# Substitutions in a minibinder against a Bacteroidota four-helix bundle protein

A lone phenylalanine stands out among the charged and aliphatic side chains of a mostly helical site on the target, a four-helix bundle protein from Bacteroidota. The binder is a 92-residue miniprotein. All structures and effects described here are computational predictions, and none rests on a binding measurement.

Target sequence: MRKELENRLIEFSIQIFELSKVVEKDYFETYLLNQLMRSSASAALNYGEAQGAESKKDFIHKVSLVLKELRESNVNLKILAKTGSVSDQSLMEKASEESKQLVSIFYRTAQTAKKNQGN

Starting binder sequence: SLEEAIGSLSKKEFRALAKFLVGIAIRAPNNEAKIAVLQFMNFVLNEWVKAELDDDDDDEDELFDVIMEFFDMLDDFIDNELDDDDEKKKKQ

Modelled complex:
């Protein structure tokens, strides 16, 4: 259900916020977390806009933006993990795994939309 | 401006720039420098995508492919070229 997926994206932003509380912060980690807060929130916003898309072409563009933000989030989570600054590995692993699953979901969503449009 | 220059790149030119920047990141002297290059690459992608969405472009498949290819490249770089922080190796 599209509402459930929208809520899941919002919950991902909350996971990023909770993760930020368990990071030992120097300048670098603060920068990464700010990027993560922005990208995770942007993914939810872009998906909200995608549900109001004017055409399948517009929908594919907006879902591509959701994917961009989720992949950016996943990349920055990988970088954060390599810093060794996260004190709660369960929260780190949950956020990383959720980002991977969301990327997979939206990749399939985009592929399905592209297949239906292109032919 | 830099933003305008980035936004004027064709898809072919953007791909070439991304590959060039990964090359710089590989040669960078430490993880902090490597990551700084990756963050600049992300800035370049974001500016380029804004410009592509403003154009009346019929090829939404190609934009999708460019974005996914870009992150595949970053993903490979992070997995293969960034070292774990030695100060935090003590996790068990």

Each trial makes one or more substitutions in the baseline, the best binder design up to that point, and is compared with it.

## Helices 3 and 4 and the adjoining loops

Trial 1 changes leucine 45 to asparagine in helix 3, where the leucine rests against target Lys68. Predicted binding is about the same, and the starting design remains the baseline. The asparagine only grazes Lys68, but binder Asn42 switches its hydrogen bond from target Glu72 to Asn76 while binder Asn46 picks up Glu72, which may compensate.

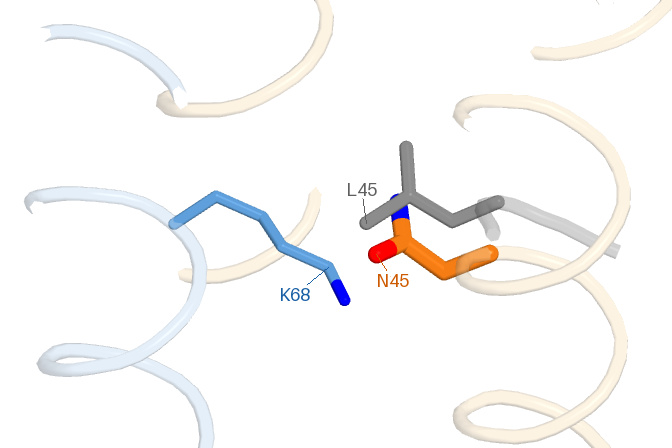
Leucine 45 to asparagine beside target Lys68, with the old side chain gray, the new one orange and the target blue. Throughout, dashed lines are the polar contacts of just the one model drawn; the discussion ignores those that don't recur across predictions.

Trial 2 combines leucine 53 to isoleucine, glutamate 60 to threonine, aspartate 75 to glutamate and leucine 82 to lysine. The first two original residues share target His61, while the others engage target Lys78 and Lys82, respectively. The set is predicted to diminish binding sharply. Binder Thr60 gives up target Lys57 and His61, and the new lysine finds no stable partner. These losses may outweigh an added salt bridge from binder Glu75 to target Arg71.

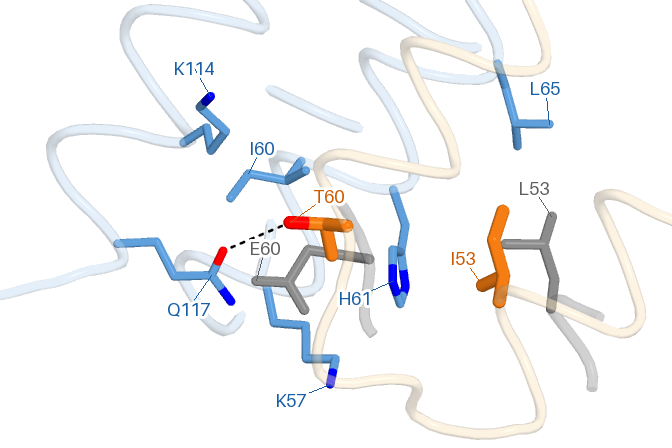
Glutamate 60 to threonine and leucine 53 to isoleucine, near target Lys57, Ile60, His61 and Leu65.

Trial 3 changes aspartate 61 to glutamate, isoleucine 78 to glutamine, aspartate 79 to asparagine and aspartate 85 to glutamate. The isoleucine lies among target Val75, Lys78, Ile79 and Lys82, and the aspartates meet target Lys114, Lys78 and Lys82. Together the substitutions are predicted to diminish binding greatly. Binder Gln78 loses Ile79 and Lys82, Asn79 forms no salt bridge, and Glu85 disengages, so lost nonpolar cover and lost charge pairing may both contribute.

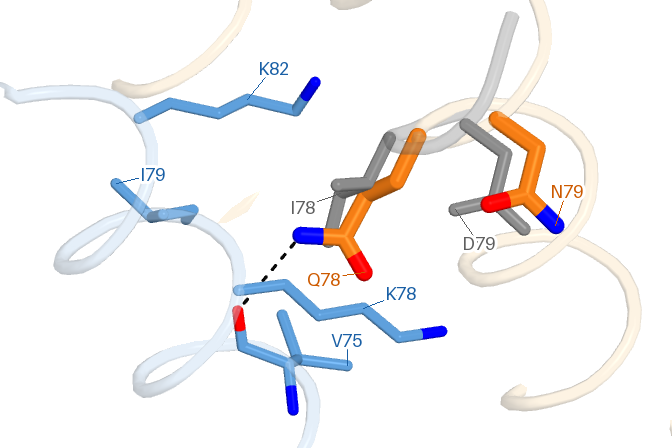
Isoleucine 78 to glutamine and aspartate 79 to asparagine, with target Val75, Lys78, Ile79 and Lys82.

Trial 4 makes aspartate 58 to serine, phenylalanine 71 to tyrosine, aspartate 75 to threonine and lysine 91 to alanine substitutions. The aspartates pair with target Lys57 and Lys78, the phenylalanine covers target Lys68, Arg71, Glu72 and Val75, and the lysine has no lasting contact. Modelled binding hardly moves, and the baseline stands. Tyrosine keeps all the ring's partners, and serine and threonine still touch their lysines, perhaps offsetting the lost salt bridges.

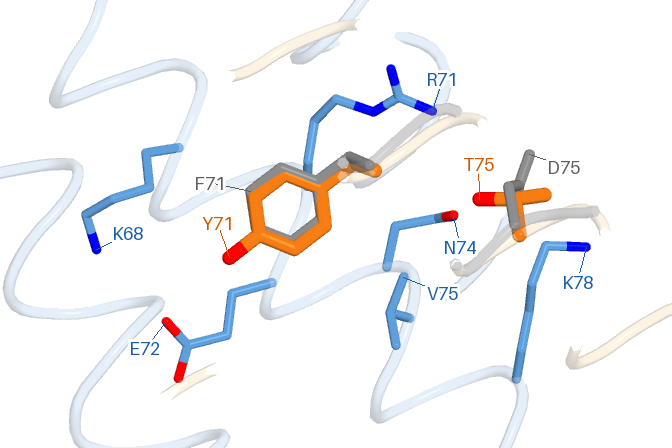
Phenylalanine 71 to tyrosine and aspartate 75 to threonine, facing target Lys68, Arg71, Val75 and Lys78.

Trial 5 changes leucine 53 to serine, methionine 68 to aspartate, phenylalanine 71 to threonine and aspartate 79 to glutamate. The original residues follow a target helix from His61 to Lys78, with the methionine also reaching target Tyr107. This combination is predicted to diminish binding severely. The binder can no longer be placed reliably, plausibly because three hydrophobic side chains become small and polar at once.

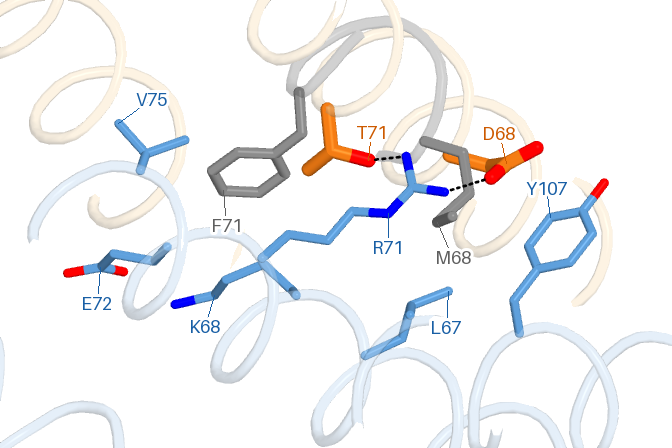
Methionine 68 to aspartate and phenylalanine 71 to threonine, with target Leu67, Arg71, Val75 and Tyr107.

Trial 6 introduces glutamate 60 to asparagine, leucine 63 to arginine, aspartate 83 to leucine and aspartate 84 to glycine. The glutamate contacts target Lys57, Ile60, His61 and Gln117, and binder Asp84 pairs with target Lys82; the other two make only glancing contact. The changes are predicted to diminish binding substantially. Binder Arg63 hydrogen-bonds to His61, but this apparently cannot replace the contacts that fade at positions 60 and 84.

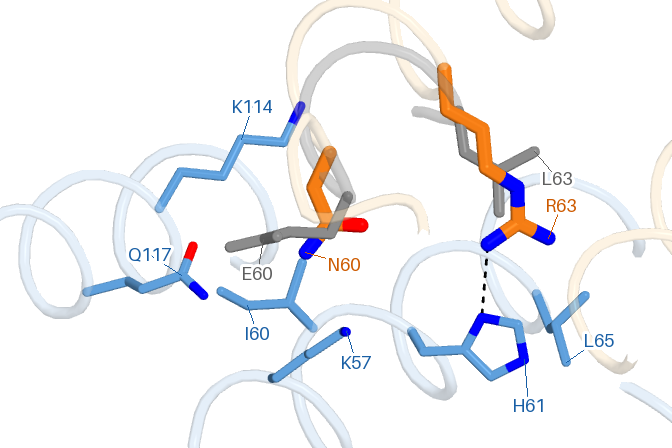
Glutamate 60 to asparagine and leucine 63 to arginine, near target Lys57, His61 and Gln117.

## The surface around target Arg71 and Glu72

Trial 7 changes only phenylalanine 71 to asparagine, replacing the ring that lies over target Lys68, Arg71, Glu72 and Val75. This alone is predicted to diminish binding drastically, and no dependable arrangement of the complex emerges. The ring probably buries the valine and the hydrocarbon stems of its charged neighbours, a setting ill suited to a polar amide.

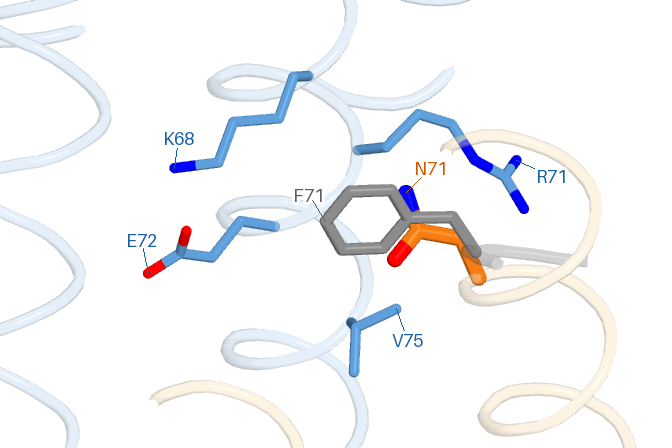
Phenylalanine 71 to asparagine among target Lys68, Arg71, Glu72 and Val75.

Trial 8 joins phenylalanine 71 to glutamine with leucine 38 to histidine, aspartate 72 to tyrosine and aspartate 83 to glutamate. Next to the ring, binder Asp72 pairs with target Arg71, while the leucine and the other aspartate brush target Ile79 and Lys82. The group is predicted to diminish binding steeply. The binder's placement is uncertain, consistent with another amide replacing the ring, although the accompanying changes may contribute.

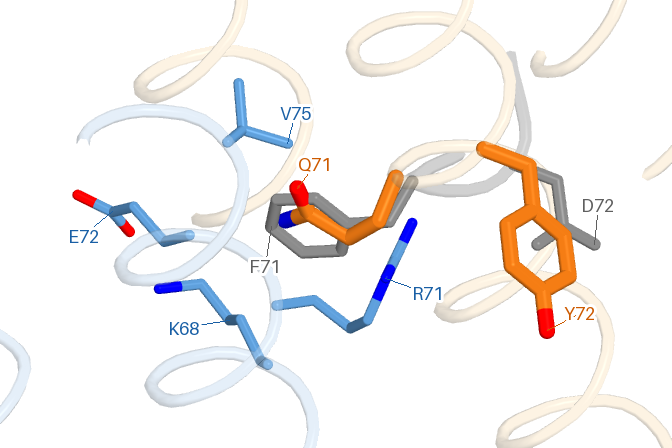
Phenylalanine 71 to glutamine and aspartate 72 to tyrosine, by target Lys68, Arg71, Glu72 and Val75.

Trial 9 converts asparagine 42 to aspartate, at a helix 3 position that hydrogen-bonds to target Glu72. The substitution is predicted to diminish binding. The aspartate stays against Glu72 without the hydrogen bond, and since its shape is nearly the same, repulsion between the carboxylates is the likely cause.

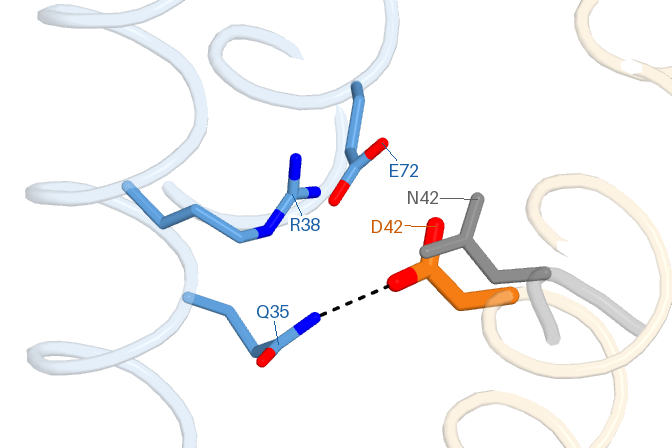
Asparagine 42 to aspartate, with target Gln35, Arg38 and Glu72.

## The length of helix 4 and its neighbours

Trial 10 changes phenylalanine 64 to isoleucine. This ring touches target Leu67, Tyr107, Ala110, Gln111 and Lys114. The substitution is predicted to boost binding, and the variant becomes the baseline. Of those partners, isoleucine keeps only Tyr107, while binder Phe71 gains a backbone hydrogen bond to target Arg71. The contacts do not readily explain the improvement.

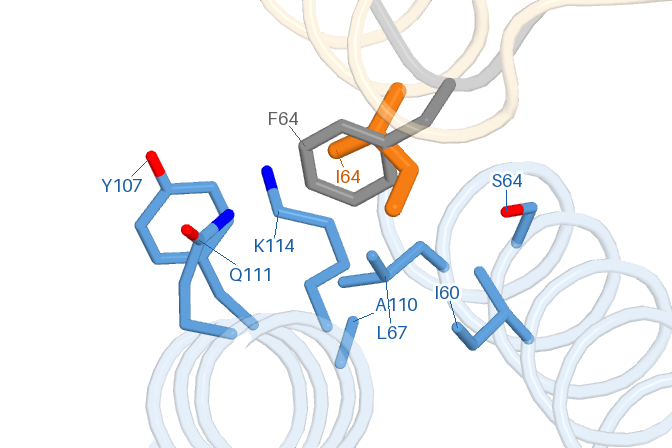
Phenylalanine 64 to isoleucine, near target Leu67, Tyr107, Ala110, Gln111 and Lys114.

Trial 11 adds isoleucine 35 to tyrosine, asparagine 42 to lysine, aspartate 58 to tyrosine and aspartate 72 to glutamine. The isoleucine sits against target Phe28 and Ile79, the asparagine bonds to target Glu72, and the aspartates pair with target Lys57 and Arg71. The set is predicted to diminish binding greatly. Binder Tyr35 keeps both partners, but both salt bridges disappear, and binder Lys42 hydrogen-bonds to target Asn76 without forming one to Glu72. Reduced negative charge opposite a basic surface may be responsible.

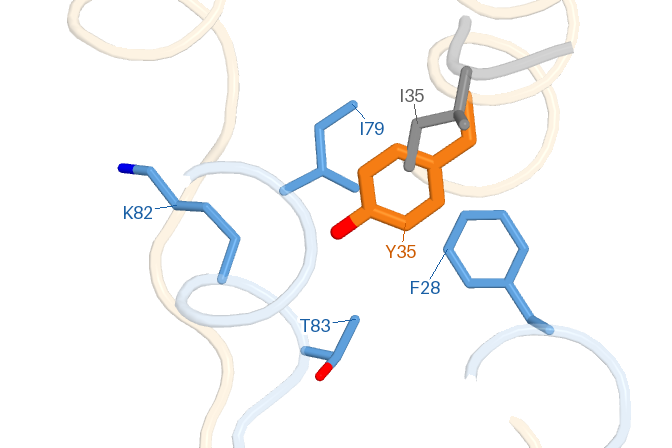
Isoleucine 35 to tyrosine, beside target Phe28, Ile79, Lys82 and Thr83.

Trial 12 changes phenylalanine 71 to glycine, removing the side chain that spans target Lys68 to Val75. This is predicted to diminish binding, though by less than asparagine does on the earlier baseline. Only the backbone hydrogen bond to target Arg71 remains at this position. Leaving the patch uncovered may cost less than pressing a polar group against it.

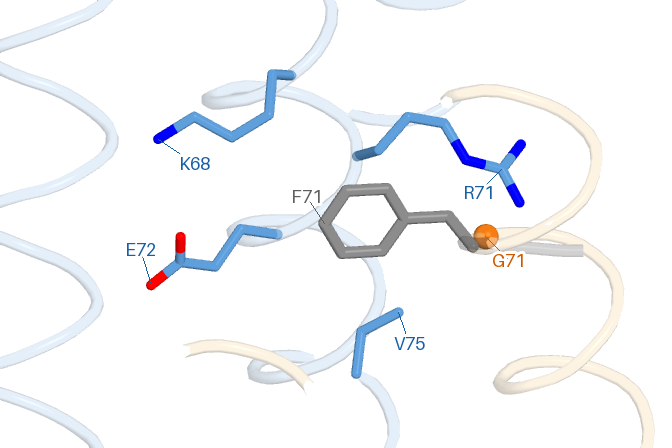
Phenylalanine 71 to glycine, opposite target Lys68, Arg71, Glu72 and Val75.

Trial 13 combines phenylalanine 71 to valine, over the same patch, with leucine 38 to isoleucine, leucine 63 to valine and aspartate 79 to glutamate. The leucines skim target Ile79 and Ser64, and the aspartate pairs with target Lys78. These substitutions are predicted to diminish binding severely, leaving the binder's position unresolved. A short, branched side chain may be a poor replacement for the ring, and such residues also favor helices less, but no single cause is isolated.

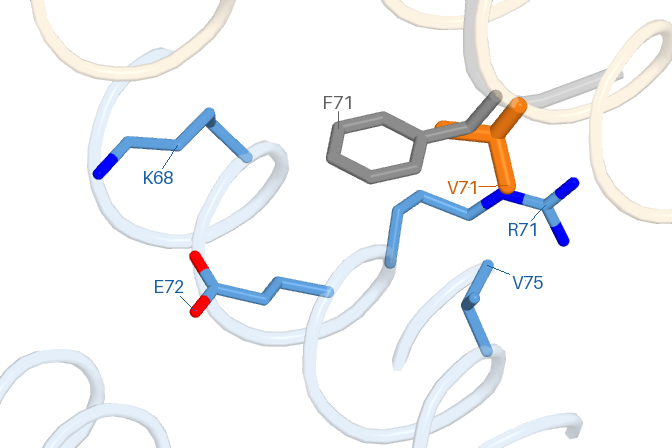
Phenylalanine 71 to valine, with target Lys68, Arg71, Glu72 and Val75.

## The Phe28 and Tyr107 flanks of the target

Trial 14 changes isoleucine 35 to leucine, against target Phe28 and Ile79. It is predicted to leave binding essentially unchanged and is not carried forward. Leucine reaches the same partners, suggesting that either aliphatic shape suits this hydrophobic patch.

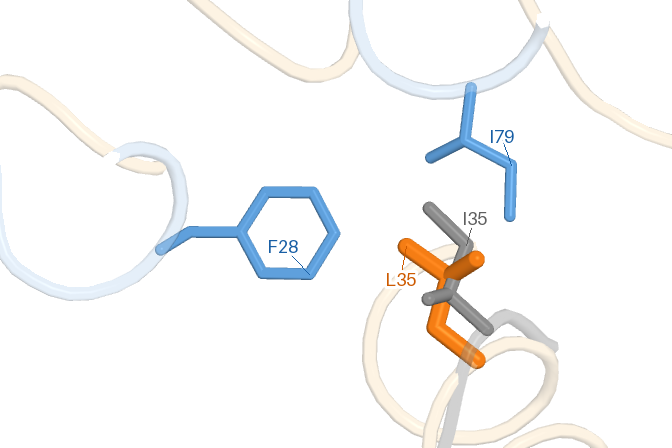
Isoleucine 35 to leucine, next to target Phe28 and Ile79.

Trial 15 changes leucine 63 to glutamine, methionine 68 to tryptophan, lysine 88 to leucine and lysine 89 to histidine. The leucine grazes target Ser64, the methionine meets target Arg71 and Tyr107, and the helix 5 lysines contact target Glu29 and Gly84. Jointly, the substitutions are predicted to diminish binding sharply. Tryptophan adds target Leu67 and Val103, but the salt bridge to Glu29 is lost. That loss or the bulk of the indole could outweigh the wider contact.

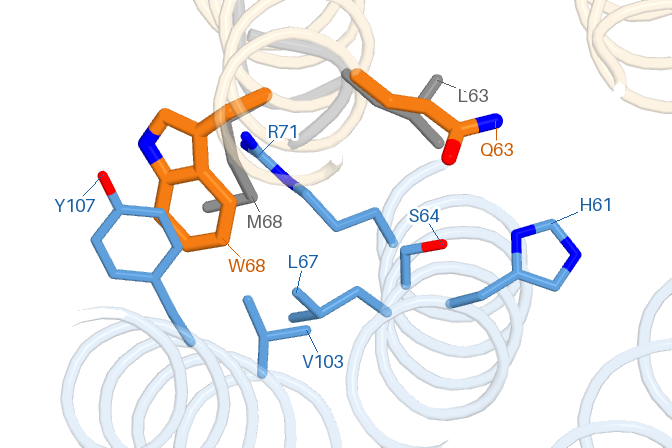
Methionine 68 to tryptophan and leucine 63 to glutamine, with target Ser64, Leu67, Arg71, Val103 and Tyr107.

Trial 16 converts glutamate 32 to arginine, at a helix 3 position with no persistent target contact. Computed binding stays about level, so the baseline is retained. The arginine pairs with target Asp26 and leans on target Phe28. Such contacts may bring little net gain when they compete with water and restrain a flexible side chain.

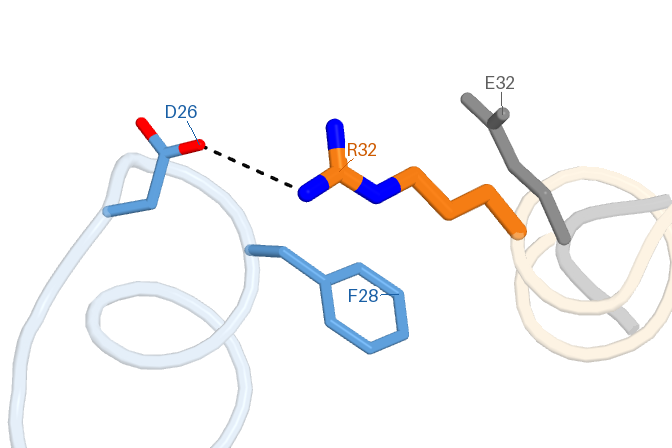
Glutamate 32 to arginine, near target Asp26 and Phe28.

Trial 17 introduces asparagine 46 to glutamate, glutamate 60 to aspartate, phenylalanine 71 to threonine and aspartate 75 to phenylalanine. The asparagine hydrogen-bonds to target Lys68, the acids pair with target Lys57 and Lys78, and the ring covers the central patch. The combination is predicted to diminish binding heavily. No trustworthy placement remains, as in every other trial with a small polar residue at binder position 71, which makes that change a likely contributor.

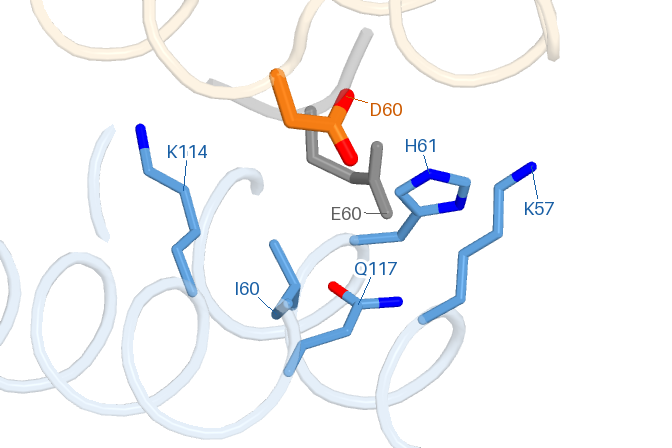
Glutamate 60 to aspartate, among target Lys57, Ile60, His61, Lys114 and Gln117.

Trial 18 changes glutamate 32 to arginine, glutamine 39 to isoleucine, isoleucine 64 to phenylalanine and valine 66 to isoleucine. Binder Gln39 touches target Tyr31 and binder Ile64 touches target Tyr107; the other two have no regular partner. The set is predicted to boost binding and becomes the baseline.

The binder shifts on the target. Its Ile39 nestles against target Phe28, Tyr31 and Leu32, its Arg32 meets Phe28 and pairs with target Glu29, and its restored Phe64 now lies on target Ser64 and Leu65. Binder Ala36 and Leu38 also close on target Phe28 and Ile79. Fuller hydrophobic packing by helix 3 is a plausible explanation, but no substitution can be credited individually.

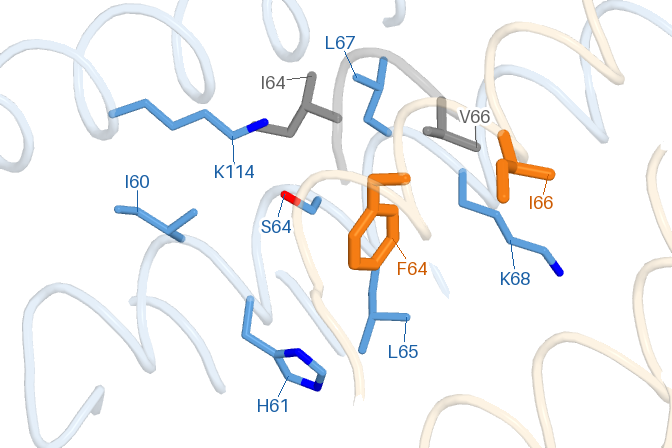
Isoleucine 64 to phenylalanine and valine 66 to isoleucine, near target His61, Ser64, Leu65 and Lys68.

## The whole interface

The best design comes from trial 18. Its interface is modelled with confidence, and its substitutions are predicted to boost binding greatly over the start. Because position 64 reverts, the net changes are glutamate 32 to arginine, glutamine 39 to isoleucine and valine 66 to isoleucine.

Final binder sequence: SLEEAIGSLSKKEFRALAKFLVGIAIRAPNNRAKIAVLIFMNFVLNEWVKAELDDDDDDEDELFDIIMEFFDMLDDFIDNELDDDDEKKKKQ

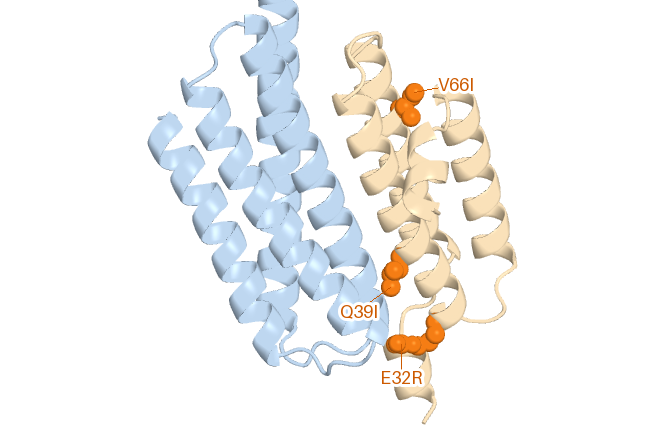
The final complex, with the target pale blue, the binder pale orange and side chains that differ from the start as orange spheres.

The predictions favor an aromatic ring at binder position 71, over target Arg71, Glu72 and Val75; phenylalanine serves, and tyrosine appears tolerated. Binder Phe64, Ile67, Met68, Leu74 and Ile78 extend this hydrophobic face along helix 4, although the preferred residue at position 64 may depend on how the binder sits. On helix 3, the best design offers aliphatic side chains at positions 35, 38 and 39 to target Phe28, Tyr31, Leu32 and Ile79.

Around this core, the predictions favor a neutral hydrogen-bonding residue at binder position 42. Combined substitutions also suggest keeping the binder acids at positions 72 and 79 opposite target Arg71 and Lys78. They disfavor small or amide side chains at binder position 71, a negative charge beside target Glu72, and the loss of several established contacts at once. Added contacts alone do not ensure stronger predicted binding.